User: The target is the NifU-like domain containing protein from Trichomonas vaginalis.

Target sequence: MLSVISHSTNSPVFANFFAKATKEFFDKVNAVIDERVRPVLQMDGGDIVLKDITDGIVSVQLTGHCSGCPSRKNTLNAGILGCLQEEFGEKEIVEIKELPLTE

Starting nanobody, numbered sequentially along its chain: QVQLQESGGGLVQAGGSLRLSCAASGSTDSIFYMGWYRQAPGKEREQVAGIFIGGLTFYADSVKGRFTISRDNDTVYLQMNSLKPEDTAVYYCAADLLGSWYSSDEYAYWGQGTQVTVSS

All structures and binding outcomes here are computed predictions, not measurements.

What happens with S to W at position 100 in the binder's CDR3, where serine only grazes target D44 and R72?

Advisor: Predicted binding is essentially unchanged, so the starting design remains the running best. W100 lies against target R72, and its backbone hydrogen bonds to D44 and R72. Binder W101 loses its contacts with target R72 and T75, which may cancel the gain.

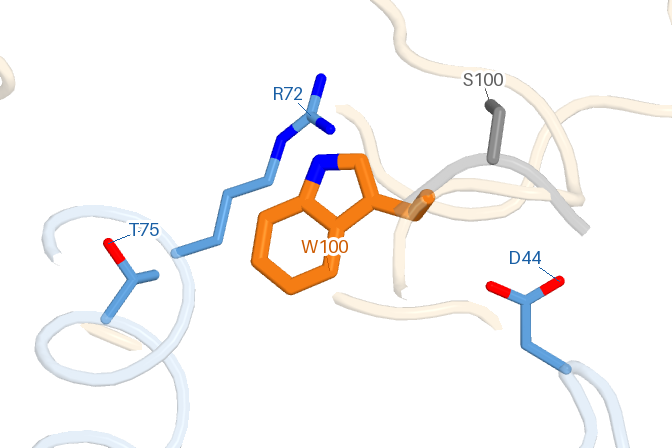
S to W at position 100, with the old side chain gray, the new one orange, and target D44, R72 and T75 blue. Only one of the repeated predictions is pictured each time, with dashes for its possible hydrogen bonds; the discussion ignores those that don't recur across predictions.

User: What about F to R at position 58 in CDR2? The ring rests on target A78.

Advisor: This mutant is expected to be a much weaker binder and is dropped. It has no reliable modeled placement, but a flexible, charged side chain probably substitutes poorly for a ring against alanine's methyl group.

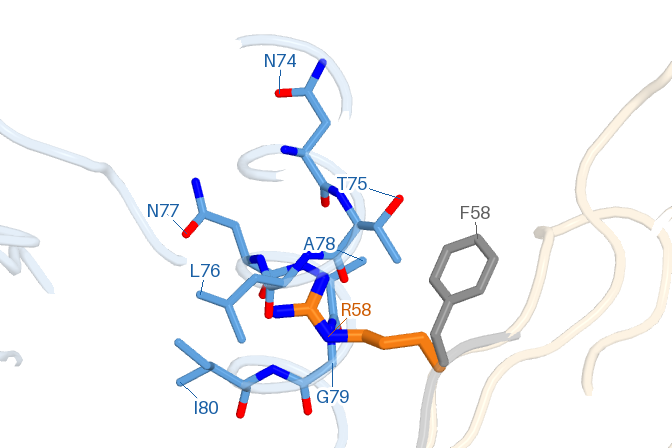
F to R at position 58, overlaid on the earlier pose near target T75, A78 and G79.

User: Binder S103 in CDR3 lightly touches target C69. How does S to D at position 103 fare?

Advisor: The mutation is predicted to be harmless, but is not kept. Aspartate finds no lasting partner on the target, so its charge probably faces solvent.

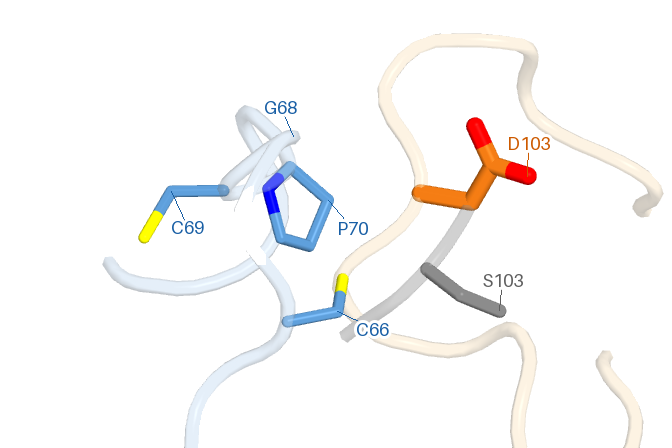
S to D at position 103, with target C66, G68, C69 and P70.

User: And F to L at position 52 in CDR2, where the ring sits against target V40 and L76?

Advisor: Predicted binding is reduced, so F52 stays. The mutant's placement is uncertain. Leucine is also hydrophobic, but may lack the reach and flat surface to span both target residues.

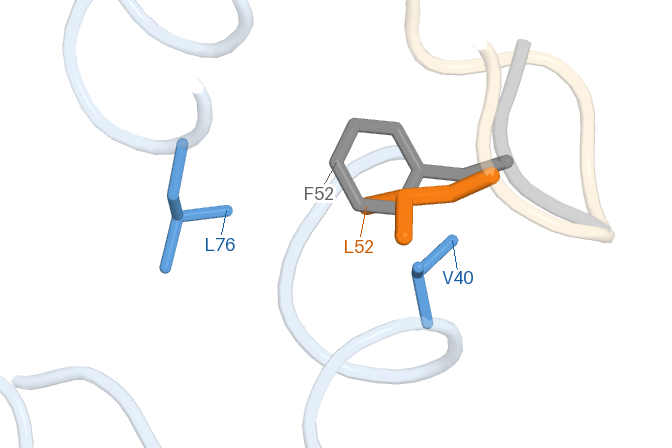
F to L at position 52, with target V40 and L76.

User: What does S to R at position 104 do? This CDR3 serine skims target C69 and R72.

Advisor: It leaves predicted binding about the same, and the running best stands. Arginine makes no persistent target contact, suggesting that it can point away from the interface.

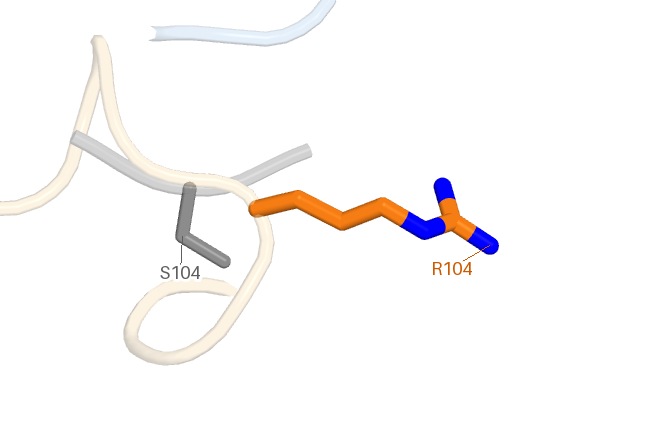
S to R at position 104, with no target residue close enough to draw.

User: In CDR2, binder L56 lies against target G79 and C83. What about L to Y at position 56?

Advisor: The mutation is predicted to be very harmful and is discarded. No dependable arrangement of the complex emerges. Glycine lets a partner come close to the target helix, and a bulky ring may not fit there.

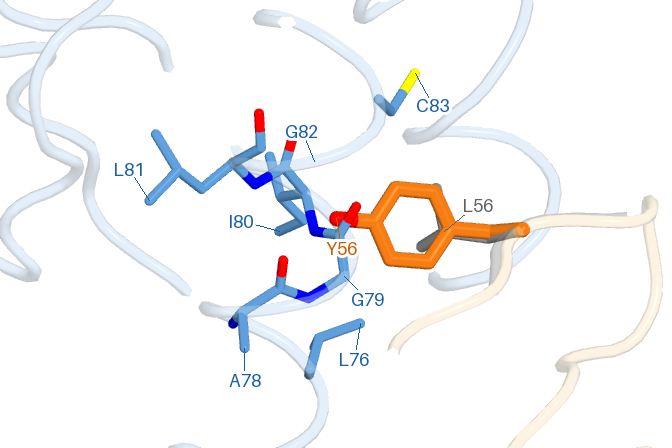
L to Y at position 56, superposed on the earlier pose near target G79, I80 and C83.

User: How about F to K at position 32 in CDR1, where the ring contacts target V40 and D44?

Advisor: A weaker binder is expected, so F32 is retained. Lysine forms a salt bridge with target D44 but gives up V40. Binder Q47 and F52 gain packing against target T75, while binder W101 shifts from T75 to D44. The charge pair apparently cannot replace the nonpolar contact.

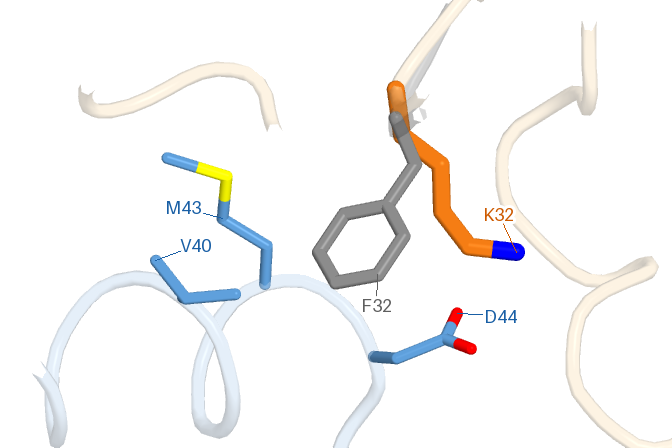
F to K at position 32, with target V40, M43 and D44.

User: Binder Y102 in CDR3 leans on target C66 and L76. What follows from Y to G at position 102?

Advisor: Predicted binding is improved, and this mutant becomes the running best. Glycine only brushes target C66, C69 and R72. Binder Y107 now rests on target R72, while binder W101 loses its backbone hydrogen bond to it. Less bulk and a freer backbone may let the loop settle more comfortably.

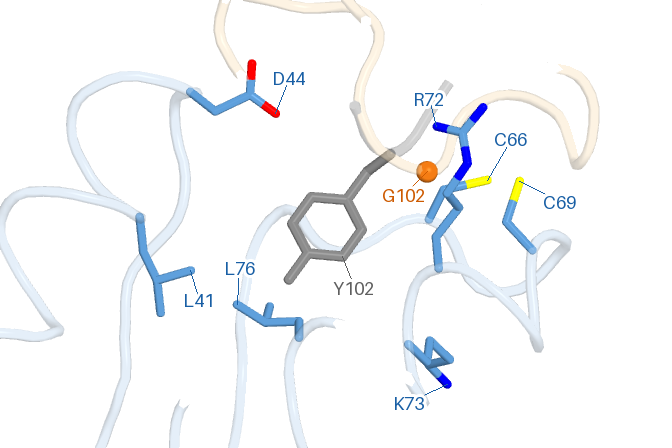
Y to G at position 102, with target D44, C66, C69, R72 and L76.

User: With G102 in place, what about Y to S at position 33? This CDR1 ring meets target T75.

Advisor: This is predicted to be harmful, so Y33 stays. Serine has no stable target contact, and binder W101 also leaves target T75. Binder D96 gains packing against target R72, and binder D105 hydrogen bonds to the target's S71 backbone, but these seemingly do not make up for uncovering T75.

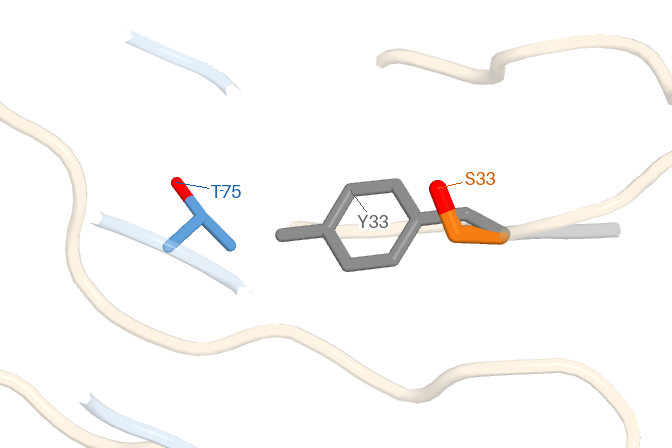
Y to S at position 33, with target T75.

User: And Y to F at position 107, the CDR3 residue now resting on target R72?

Advisor: Predicted binding is about unchanged, and the mutation is not adopted. Phenylalanine hardly reaches R72, while binder D105 settles against target S71 and hydrogen bonds to the S71 and R72 backbone. Loss and gain may balance.

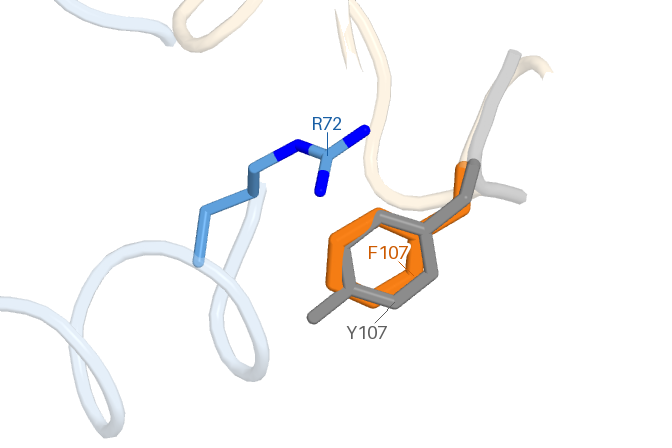
Y to F at position 107, with target R72.

User: What about L to D at position 56, replacing the leucine against target G79 and C83?

Advisor: Predicted binding is sharply reduced, and L56 is kept. The mutant cannot be placed with confidence. Burying a carboxylate on this nonpolar patch would probably strip away its water without offering a partner.

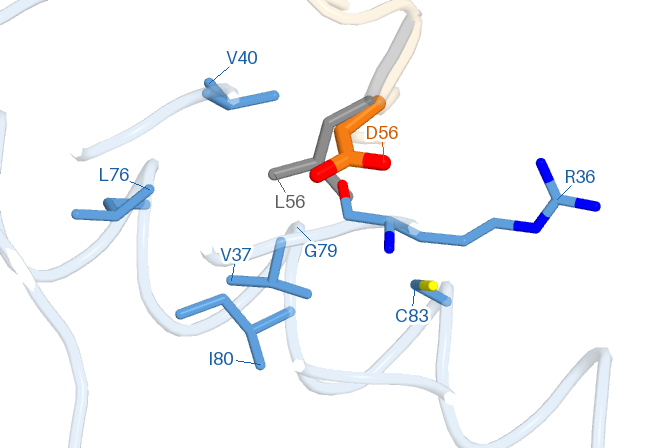
L to D at position 56, overlaid on the earlier pose near target V40, G79 and C83.

User: How does L to Y at position 56 fare now that G102 is present? Leucine still contacts target G79 and C83.

Advisor: Again a far weaker binder is expected, and the running best holds. There is still no trustworthy placement, suggesting that the CDR3 change does nothing to accommodate tyrosine in CDR2.

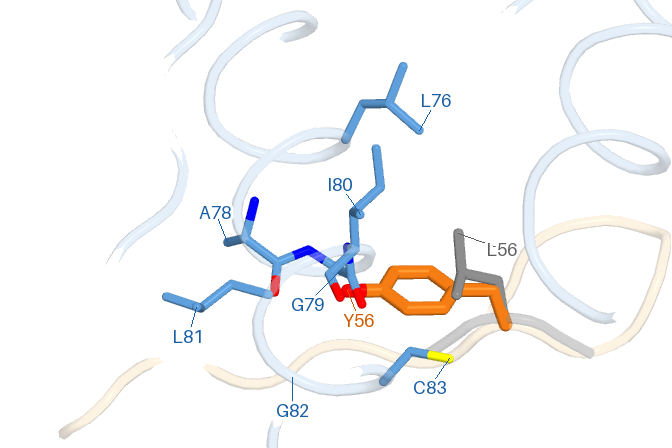
L to Y at position 56, laid over the earlier pose near target G79, I80 and C83.

User: Binder T57 in CDR2 just grazes target G79. What does T to V at position 57 do?

Advisor: It is predicted to be harmless, though it is not carried forward. The similarly shaped valine only skims target A78 and G79, so threonine's hydroxyl probably matters little.

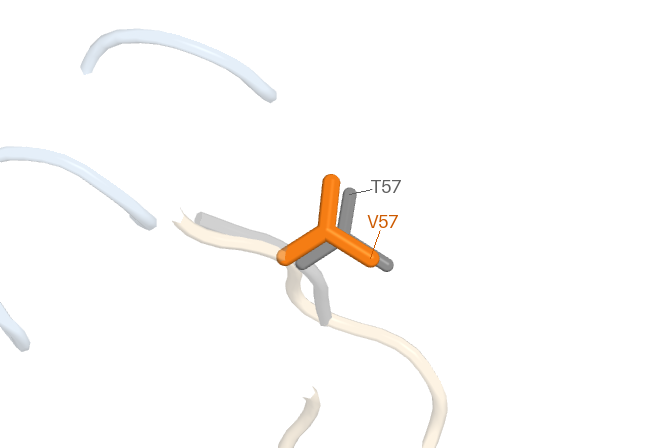
T to V at position 57, with no target residue near enough to show.

User: And L to H at position 56, at that same leucine contact with target G79 and C83?

Advisor: Predicted binding is greatly reduced, so leucine remains. The binding geometry is unresolved. Histidine, tyrosine and aspartate all bring polar groups and different shapes, which suggests that this site prefers a snug aliphatic side chain.

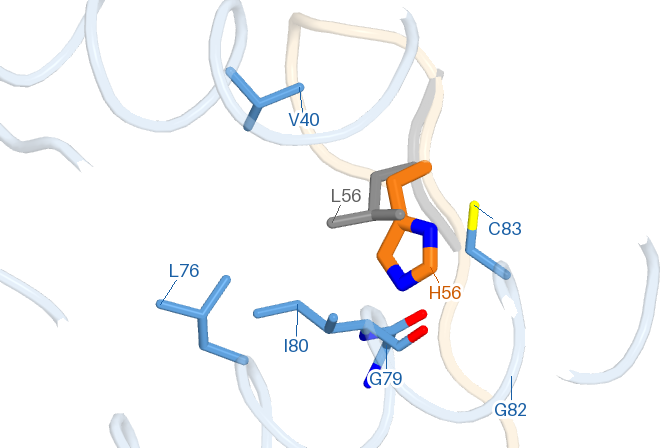
L to H at position 56, superposed on the earlier pose near target V40, G79 and C83.

User: What about F to Y at position 32, where the CDR1 ring lies on target V40 and D44?

Advisor: This mutation is predicted to be helpful and joins G102 in the running best. Tyrosine keeps both contacts and adds a hydrogen bond to the target's V40 backbone. Unlike lysine, it offers a polar group while preserving the ring, which may explain the difference.

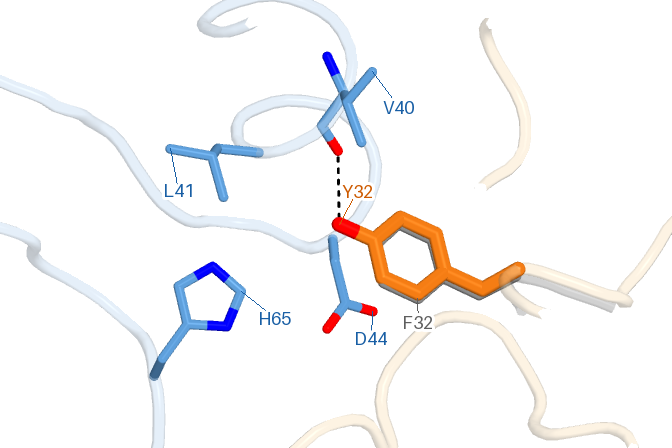
F to Y at position 32, with target V40, L41, D44 and H65.

User: Binder D96 in CDR3 forms a salt bridge with target R72. What happens with D to G at position 96?

Advisor: The mutant is expected to be a much weaker binder and is set aside. Glycine makes no steady contact, binder S104 loses its backbone hydrogen bond to target R72, and binder W101 leaves target T75. New contacts arise with target D44, S71 and T75, but probably cannot compensate for the lost charge pair.

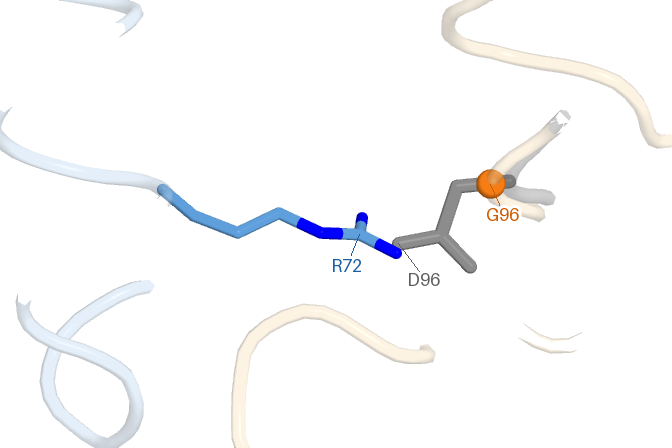
D to G at position 96, with target R72.

User: How about Y to V at position 107, where the tyrosine lies against target R72?

Advisor: A stronger binder is expected, and V107 enters the running best alongside Y32 and G102. Valine scarcely touches target R72, while binder D105 packs against target S71 and hydrogen bonds to the S71 and R72 backbone. Phenylalanine produced the same contacts without a predicted gain, so they alone do not explain this result.

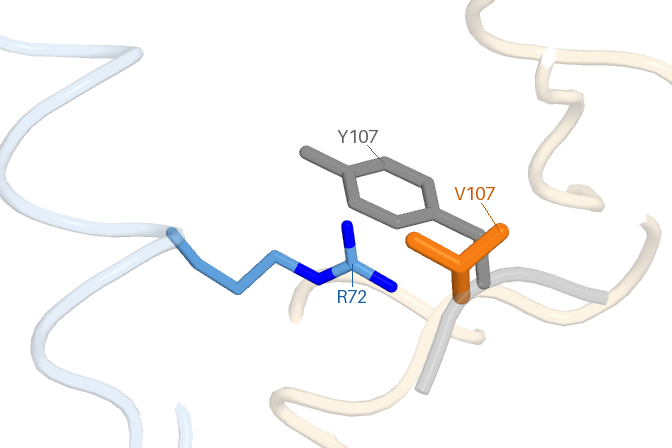
Y to V at position 107, with target R72.

User: Binder Y32 contacts target V40 and D44 and hydrogen bonds to the V40 backbone. What does Y to F at position 32 do now?

Advisor: Predicted binding is roughly unchanged, so Y32 stays. Phenylalanine keeps the packing without the hydrogen bond, and binder F52 loses contact with target L76. With V107 present, the ring seems to matter more than the hydroxyl, though the contacts do not show why the earlier advantage fades.

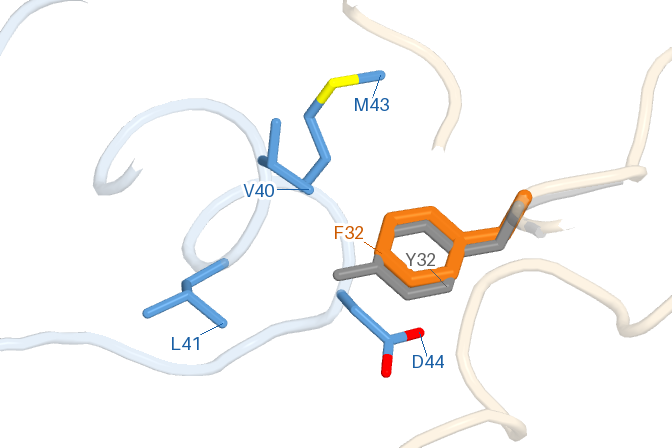
Y to F at position 32, with target V40, L41, M43 and D44.

User: And W to R at position 101? This CDR3 tryptophan covers target R72, T75 and L76.

Advisor: The mutation is predicted to be very harmful and is rejected. Arginine holds no stable contact, and binder S104, D105 and E106 all lose hydrogen bonds to target R72. The broad ring probably supports the loop, whereas a positive charge may be repelled by R72.

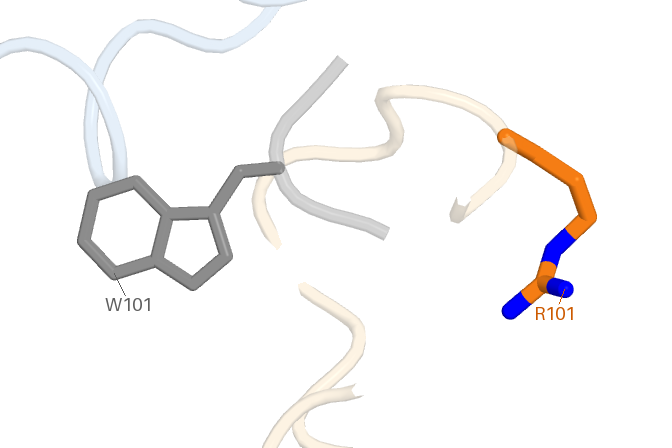
W to R at position 101, with the old binder laid onto the new pose and no target residue close enough to draw.

User: Which design is best overall?

Advisor: It combines F to Y at position 32, Y to G at position 102 and Y to V at position 107. It is expected to be a far stronger binder than the start, and its interface is modeled with confidence.

Final sequence: QVQLQESGGGLVQAGGSLRLSCAASGSTDSIYYMGWYRQAPGKEREQVAGIFIGGLTFYADSVKGRFTISRDNDTVYLQMNSLKPEDTAVYYCAADLLGSWGSSDEVAYWGQGTQVTVSS

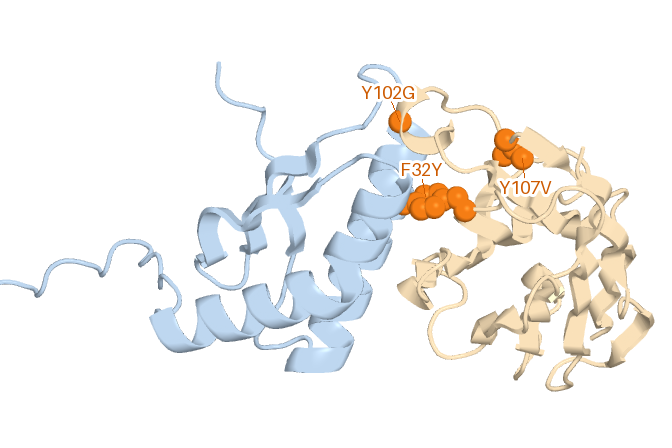
The whole final complex, with the target pale blue, the binder pale orange, and side chains that differ from the start as orange spheres.

User: What does this target want from a binder?

Advisor: The predictions favor surrounding target R72 with an acidic residue at binder position 96, tryptophan at 101, and hydrogen bonds from 104 to 106. They also favor valine at 107 and glycine at 102, whose backbone hydrogen bonds to target D44 and C66 in the final model.

Along the target's helices, they favor aromatic rings at binder positions 32, 33, 52 and 58, covering target V40, T75, L76 and A78, and leucine at 56 against target G79 and C83. Binder positions 57, 100, 103 and 104 each tolerate the one substitution tried.

They disfavor charged or polar replacements at 56, positive charges in place of the rings at 32, 58 and 101, smaller side chains at 33 and 52, and losing the salt bridge to target R72.